Shaping a nanobody against an ABM domain-containing protein

We start with a nanobody of 126 residues, seated over an exposed loop of its target, an ABM domain-containing protein.

The starting design: QVQLQESGGGLVQAGGSLRLSCAASGNTDSIISMGWYRQAPGKERELVASIYSNGRTNYADSVKGRFTISRDNAKNTVYLQMNSLKPEDTAVYYCAALALRGRGTRFFGFGAIDYWGQGTQVTVSS

The target: MIVTVFRSRLNPGAQEEYGPMAKHMSELVQSIAGYISHKGFVAEDGERVTIVEFESEEALREWRIHPDHAKAKRRGIESFFSDYKFQICNVIRERNWTARSRDPASV

Every structure and binding effect I describe is computed rather than measured. Numbering runs sequentially along each chain, without an antibody scheme.

The target's loop from N11 to A14 lies against the nanobody's side, with P12 cupped by binder residues Y37, S50, A96 and L98. CDR2 meets the neighbouring strands at target R9, L10, S82 and D83, while CDR3 reaches the helix carrying Q15, A22 and S26. Each design is made from the best so far, which I call the reference, and compared with it.

I32V+S33L+A97V is predicted to render the binder less sticky toward the target. In the reference, binder I32 rests on target G46, while S33 and A97 graze the P12 loop. The variant cannot be placed reliably, so crowding of that loop by larger side chains is only a guess. We keep the starting design.

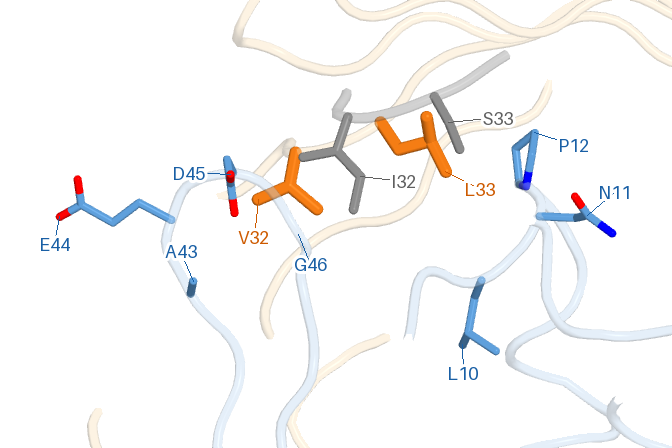
I32V and S33L near target P12 and G46, with old side chains in gray, new ones in orange and target residues in blue. Here and below, any dashes link polar atoms that lie close in one sampled model; only those that persist from model to model count as bonds in the text.

F107Y versus the reference: weaker predicted binding. Binder F107 only brushes target V42, and tyrosine adds just a hydroxyl. With no trustworthy model of the new complex, the contacts leave this loss unexplained, and we drop the substitution.

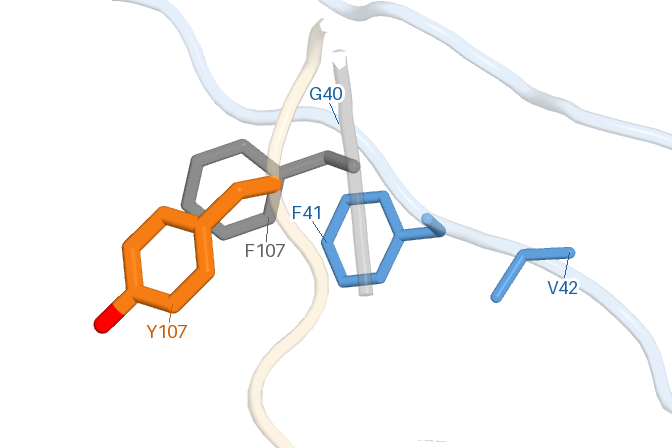
F107Y beside target G40, F41 and V42.

Put simply, L100R is expected to make this binder stick less tightly. Binder L100 skims target V42, A43, E44 and G46. Arginine might seem suited to the acidic E44, but the variant has no dependable binding geometry, so nothing supports such a pairing. Leucine stays.

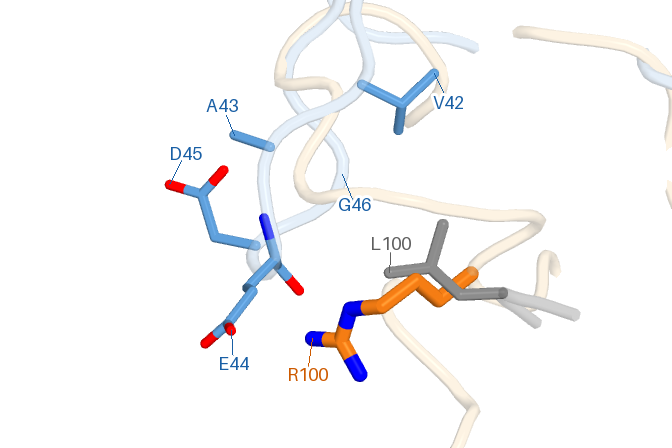
L100R laid onto the earlier design's pose, beside target V42 through G46.

If the binder undergoes F108Y, its complex is predicted to form more readily. Phenylalanine lies against target A22 and S26. Tyrosine lies against K23 and S26 and hydrogen-bonds to S26 and H38, while binder L100 settles onto target G46. This lone substitution earns the credit, perhaps because a partly polar side chain suits this partly polar surface. It becomes our reference.

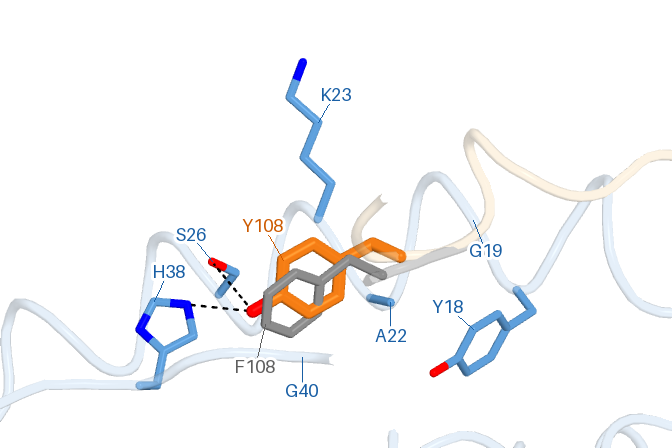
F108Y with target A22, K23, S26 and H38.

I32V+A112Q+D114T on the binder: predicted binding goes up. V32 keeps isoleucine's contacts with target D45 and G46. Where A112 touched target Q15, Q112 reaches V42 and hydrogen-bonds to R48 and the G46 backbone. T114 stays against target G13, but trades aspartate's bonds to the backbone of G13, Q15 and E16 for one to that of P12.

Elsewhere, binder Y37 moves its hydrogen bond from the P12 backbone to G13, and L100 leaves G46. Glutamine's polar reach is a plausible source of the gain, though nothing isolates it. All three substitutions carry forward.

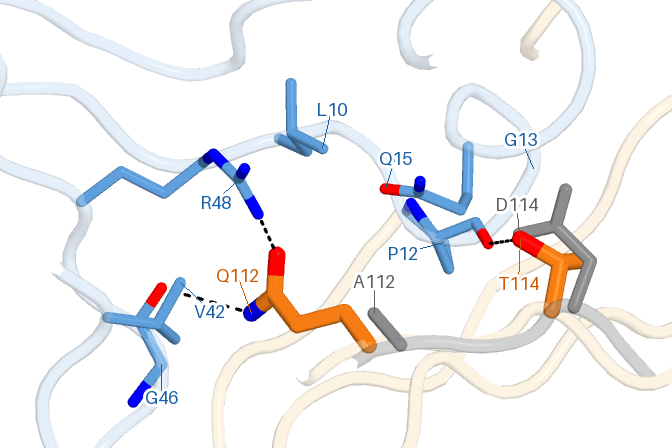
D114T and A112Q among target P12, G13, Q15, V42, G46 and R48.

Now we look at R106E+F107Y+F110G, and the predicted call is enhanced binding. Binder positions 106 and 107 make no lasting target contact before or after. F110 only grazed target V42 and R48, whereas G110 hydrogen-bonds to R48 through its backbone, so glycine may let the loop approach more closely. We keep all three, including F107Y, which was unfavourable alone in the starting design: a group's gain does not vouch for each member.

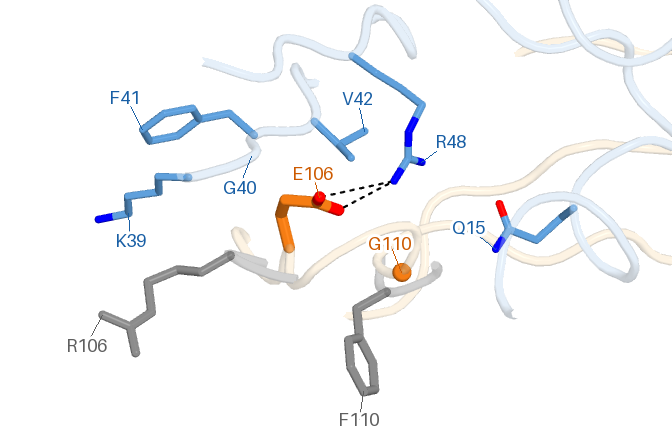
F110G and R106E with target V42 and R48.

S33A+N54D+R101L renders the binder stickier in the prediction. Binder position 33 still just brushes target P12, position 54 does the same with R9, and 101 remains without a stable partner. Binder R56 loses its packing against target D83. Aspartate may complement the positive R9, but the contacts do not really explain the gain. This design is the new reference.

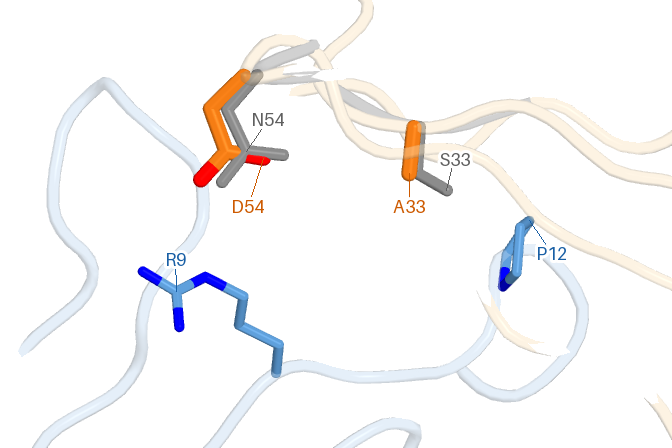
S33A and N54D near target P12 and R9.

Y108L versus the reference: about equivalent in computed binding. By now, binder Y108 lies against target S26, H38 and K39 and hydrogen-bonds to the H38 backbone. Leucine keeps only the packing against H38. Apparently neither the ring nor its hydroxyl is essential in this background, which tempers our earlier reading of tyrosine. The reference keeps Y108.

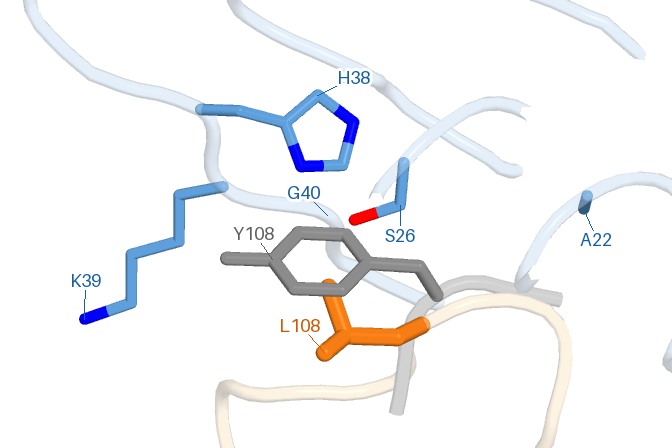
Y108L beside target S26, H38 and K39.

In short, G35S+L98R+L100F is predicted to make the binder stick far less tightly. In the reference, binder L98 presses on target P12, G35 lies at the edge of that proline, and L100 rests on E44. The variant has no reliable placement. Adding charge and bulk around a nonpolar proline ring could be costly, but we cannot separate the three changes, and none is kept.

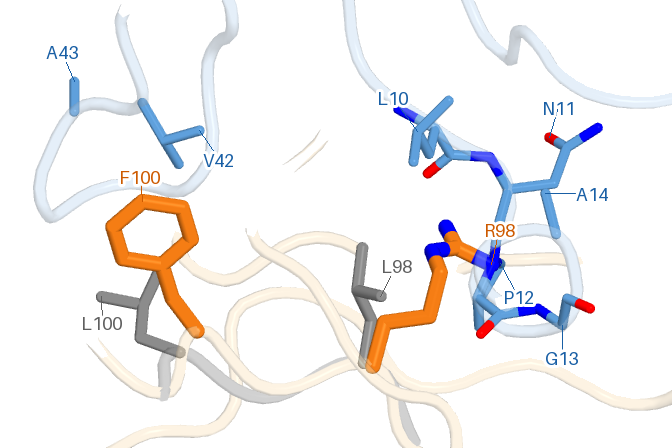
L98R and L100F laid onto the earlier design's pose, near target P12, V42 and A43.

If the binder takes S50V, its complex is expected to form far less readily. Both serine and valine touch target P12, but their neighbours rearrange. Binder A96 loses its contact with P12 and T114 its hydrogen bond there, while A33 and Y37 now pack against the proline, and Y37's bond returns from G13 to P12. I infer that a branched side chain pushes the loop out of a snug seat. Serine stays.

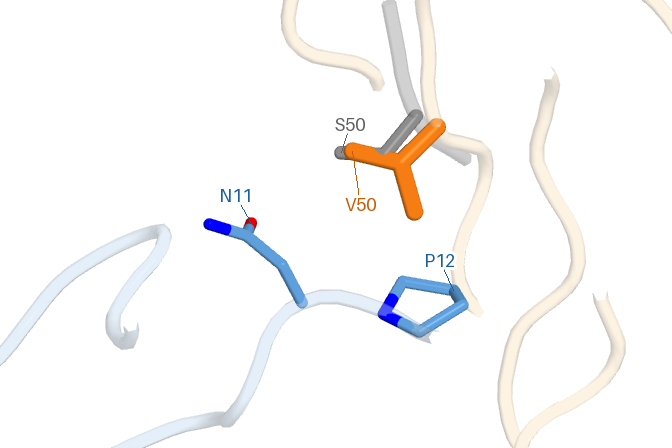
S50V against target N11 and P12.

Y52F+D54Y+G109N on the binder: predicted binding falls sharply. Binder Y52 lies on target R9 and L10 and hydrogen-bonds to the L10 backbone; phenylalanine, lacking the hydroxyl, touches S82 instead. Y54 gains packing against target R9 and a bond to D83. N109 meets target K23 but gives up glycine's backbone bond to Q15.

Binder G110 also loses its bond to R48, and the contacts around P12 shift. The new interactions apparently fail to repay those lost, and the reference stands.

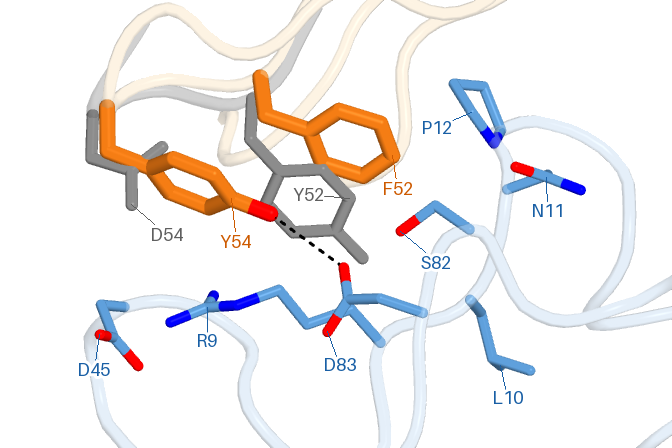
Y52F and D54Y with target R9, L10, S82 and D83.

We turn to D54N+R56K+G109E, where the predicted call is reduced binding. Binder K56 preserves the salt bridge to target D83 and ends arginine's close approach to the like-charged R9, though it also loses the packing there. N54 removes a negative charge near R9, and E109 loses the backbone bond to target Q15 without finding another partner. Any of these losses could contribute, and we keep none of the changes.

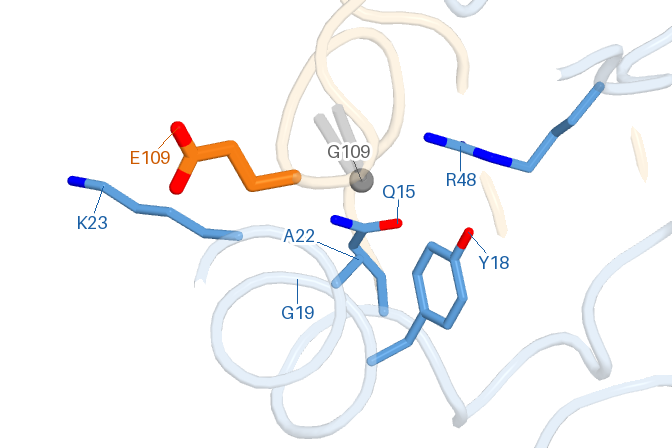
G109E near target Q15, Y18, K23 and R48.

Y52L+L100F+G111R is modelled as rendering the binder far less sticky. L52 loses tyrosine's bond to target L10 and scarcely reaches R9. F100 spreads across target V42, A43 and E44, while R111 finds no lasting partner. Binder G110 and T114 lose their bonds to R48 and P12, respectively. Broader packing at 100 seems insufficient to offset these losses, so we set the design aside.

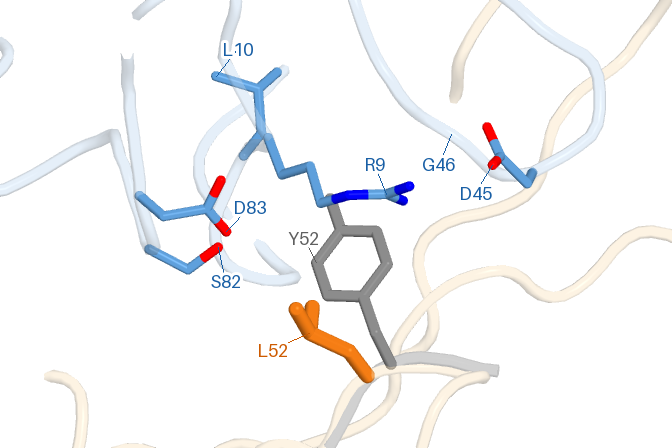
Y52L beside target R9, L10, S82 and D83.

S53G+A97S+Y108Q versus the reference: roughly equivalent predicted binding. Binder position 53 gives up a faint touch on target D45, and 97 still grazes P12. Q108 rests on target K23 in place of tyrosine's contacts around H38, again suggesting that this position has some latitude. The reference is unchanged.

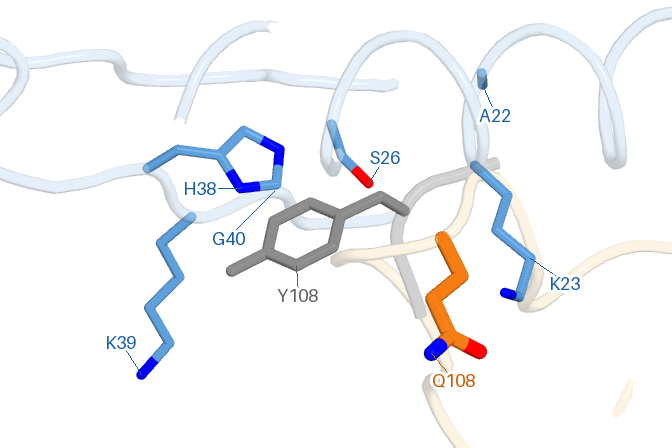
Y108Q with target K23, S26, H38 and K39.

Put plainly, G35S+S50T+E106D is expected to make the binder hold on far less tightly. In the reference, binder G35 and S50 border target P12, while E106 only skims V42. No reliable complex emerges for the variant. Threonine is branched like valine, so crowding at 50 would fit, but the added side chain at 35 could also matter. We discard the set.

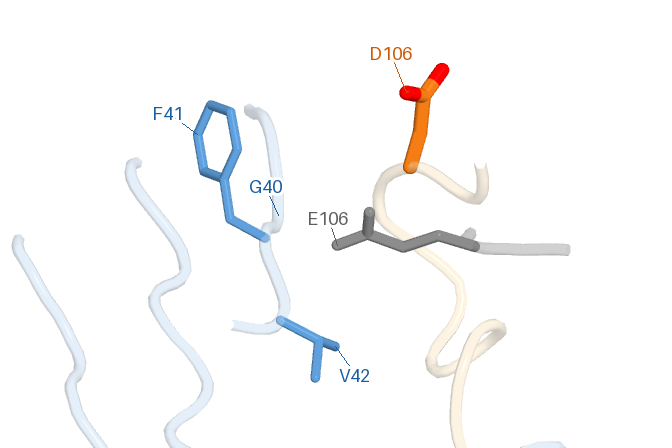
E106D laid onto the earlier design's pose, near target G40, F41 and V42.

If the binder undergoes V32R+G35S+Y52Q, its complex is predicted to form far less readily. Yet hydrogen bonds appear: binder R32 to the target's E44 backbone, S35 to the P12 backbone, and Q52 to S82. Glutamine even retains the bond to L10, though it loses tyrosine's packing there. Meanwhile, binder S50 comes off P12, T114 loses its bond to it, and Y37 switches from G13 to P12. Extra bonds seem unable to rescue a differently seated loop, and the reference stays.

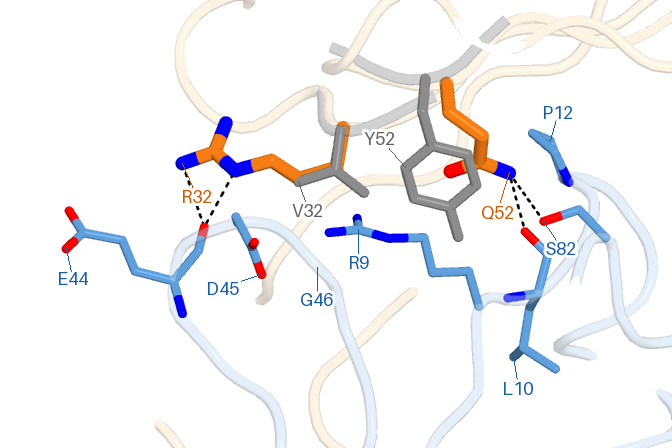
Y52Q and V32R with target R9, L10, E44, D45, G46 and S82.

The best design overall is therefore the one reached with S33A+N54D+R101L. In full it carries I32V+S33A+N54D+R101L+R106E+F107Y+F108Y+F110G+A112Q+D114T. Its predicted binding is far better than the starting design's, with moderate confidence in the modelled interface.

Its sequence: QVQLQESGGGLVQAGGSLRLSCAASGNTDSIVAMGWYRQAPGKERELVASIYSDGRTNYADSVKGRFTISRDNAKNTVYLQMNSLKPEDTAVYYCAALALLGRGTEYYGGGQITYWGQGTQVTVSS

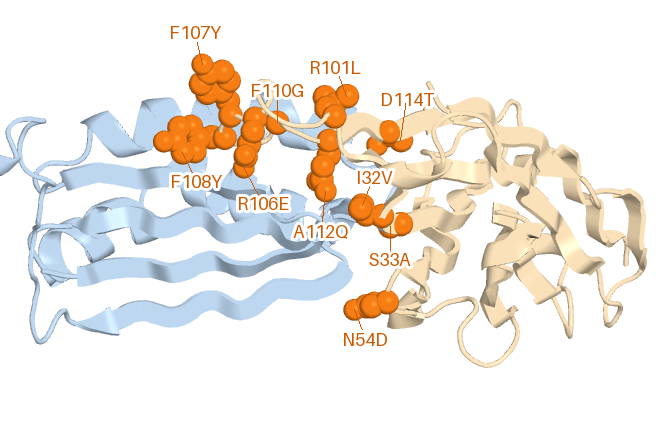
The whole final complex, with the target in pale blue, the binder in pale orange and side chains that differ from the start as orange spheres.

So what does this target want? The predictions favor a close fit around its P12 and G13, supplied by binder Y37, A96, L98, T114 and W116, with small residues at G35 and S50. On the neighbouring strands, they favor binder Y52, which combines packing with a bond to the L10 backbone, and the best design keeps a positive residue at 56 opposite target D83.

In CDR3, they favor glycines at 109 and 110, whose backbones reach target Q15 and R48, and glutamine at 112 for target G46 and R48. Tyrosine improves on phenylalanine at 108, although leucine later does about as well.

The clearest thing to avoid is valine at binder position 50. Threonine there, serine at 35, arginine at 98, and replacements for Y52 or G109 are also suspect, though they appear only in combinations, and arginine at 100 is unfavourable alone. Above all, the predictions favor keeping the proline loop seated over adding contacts around it.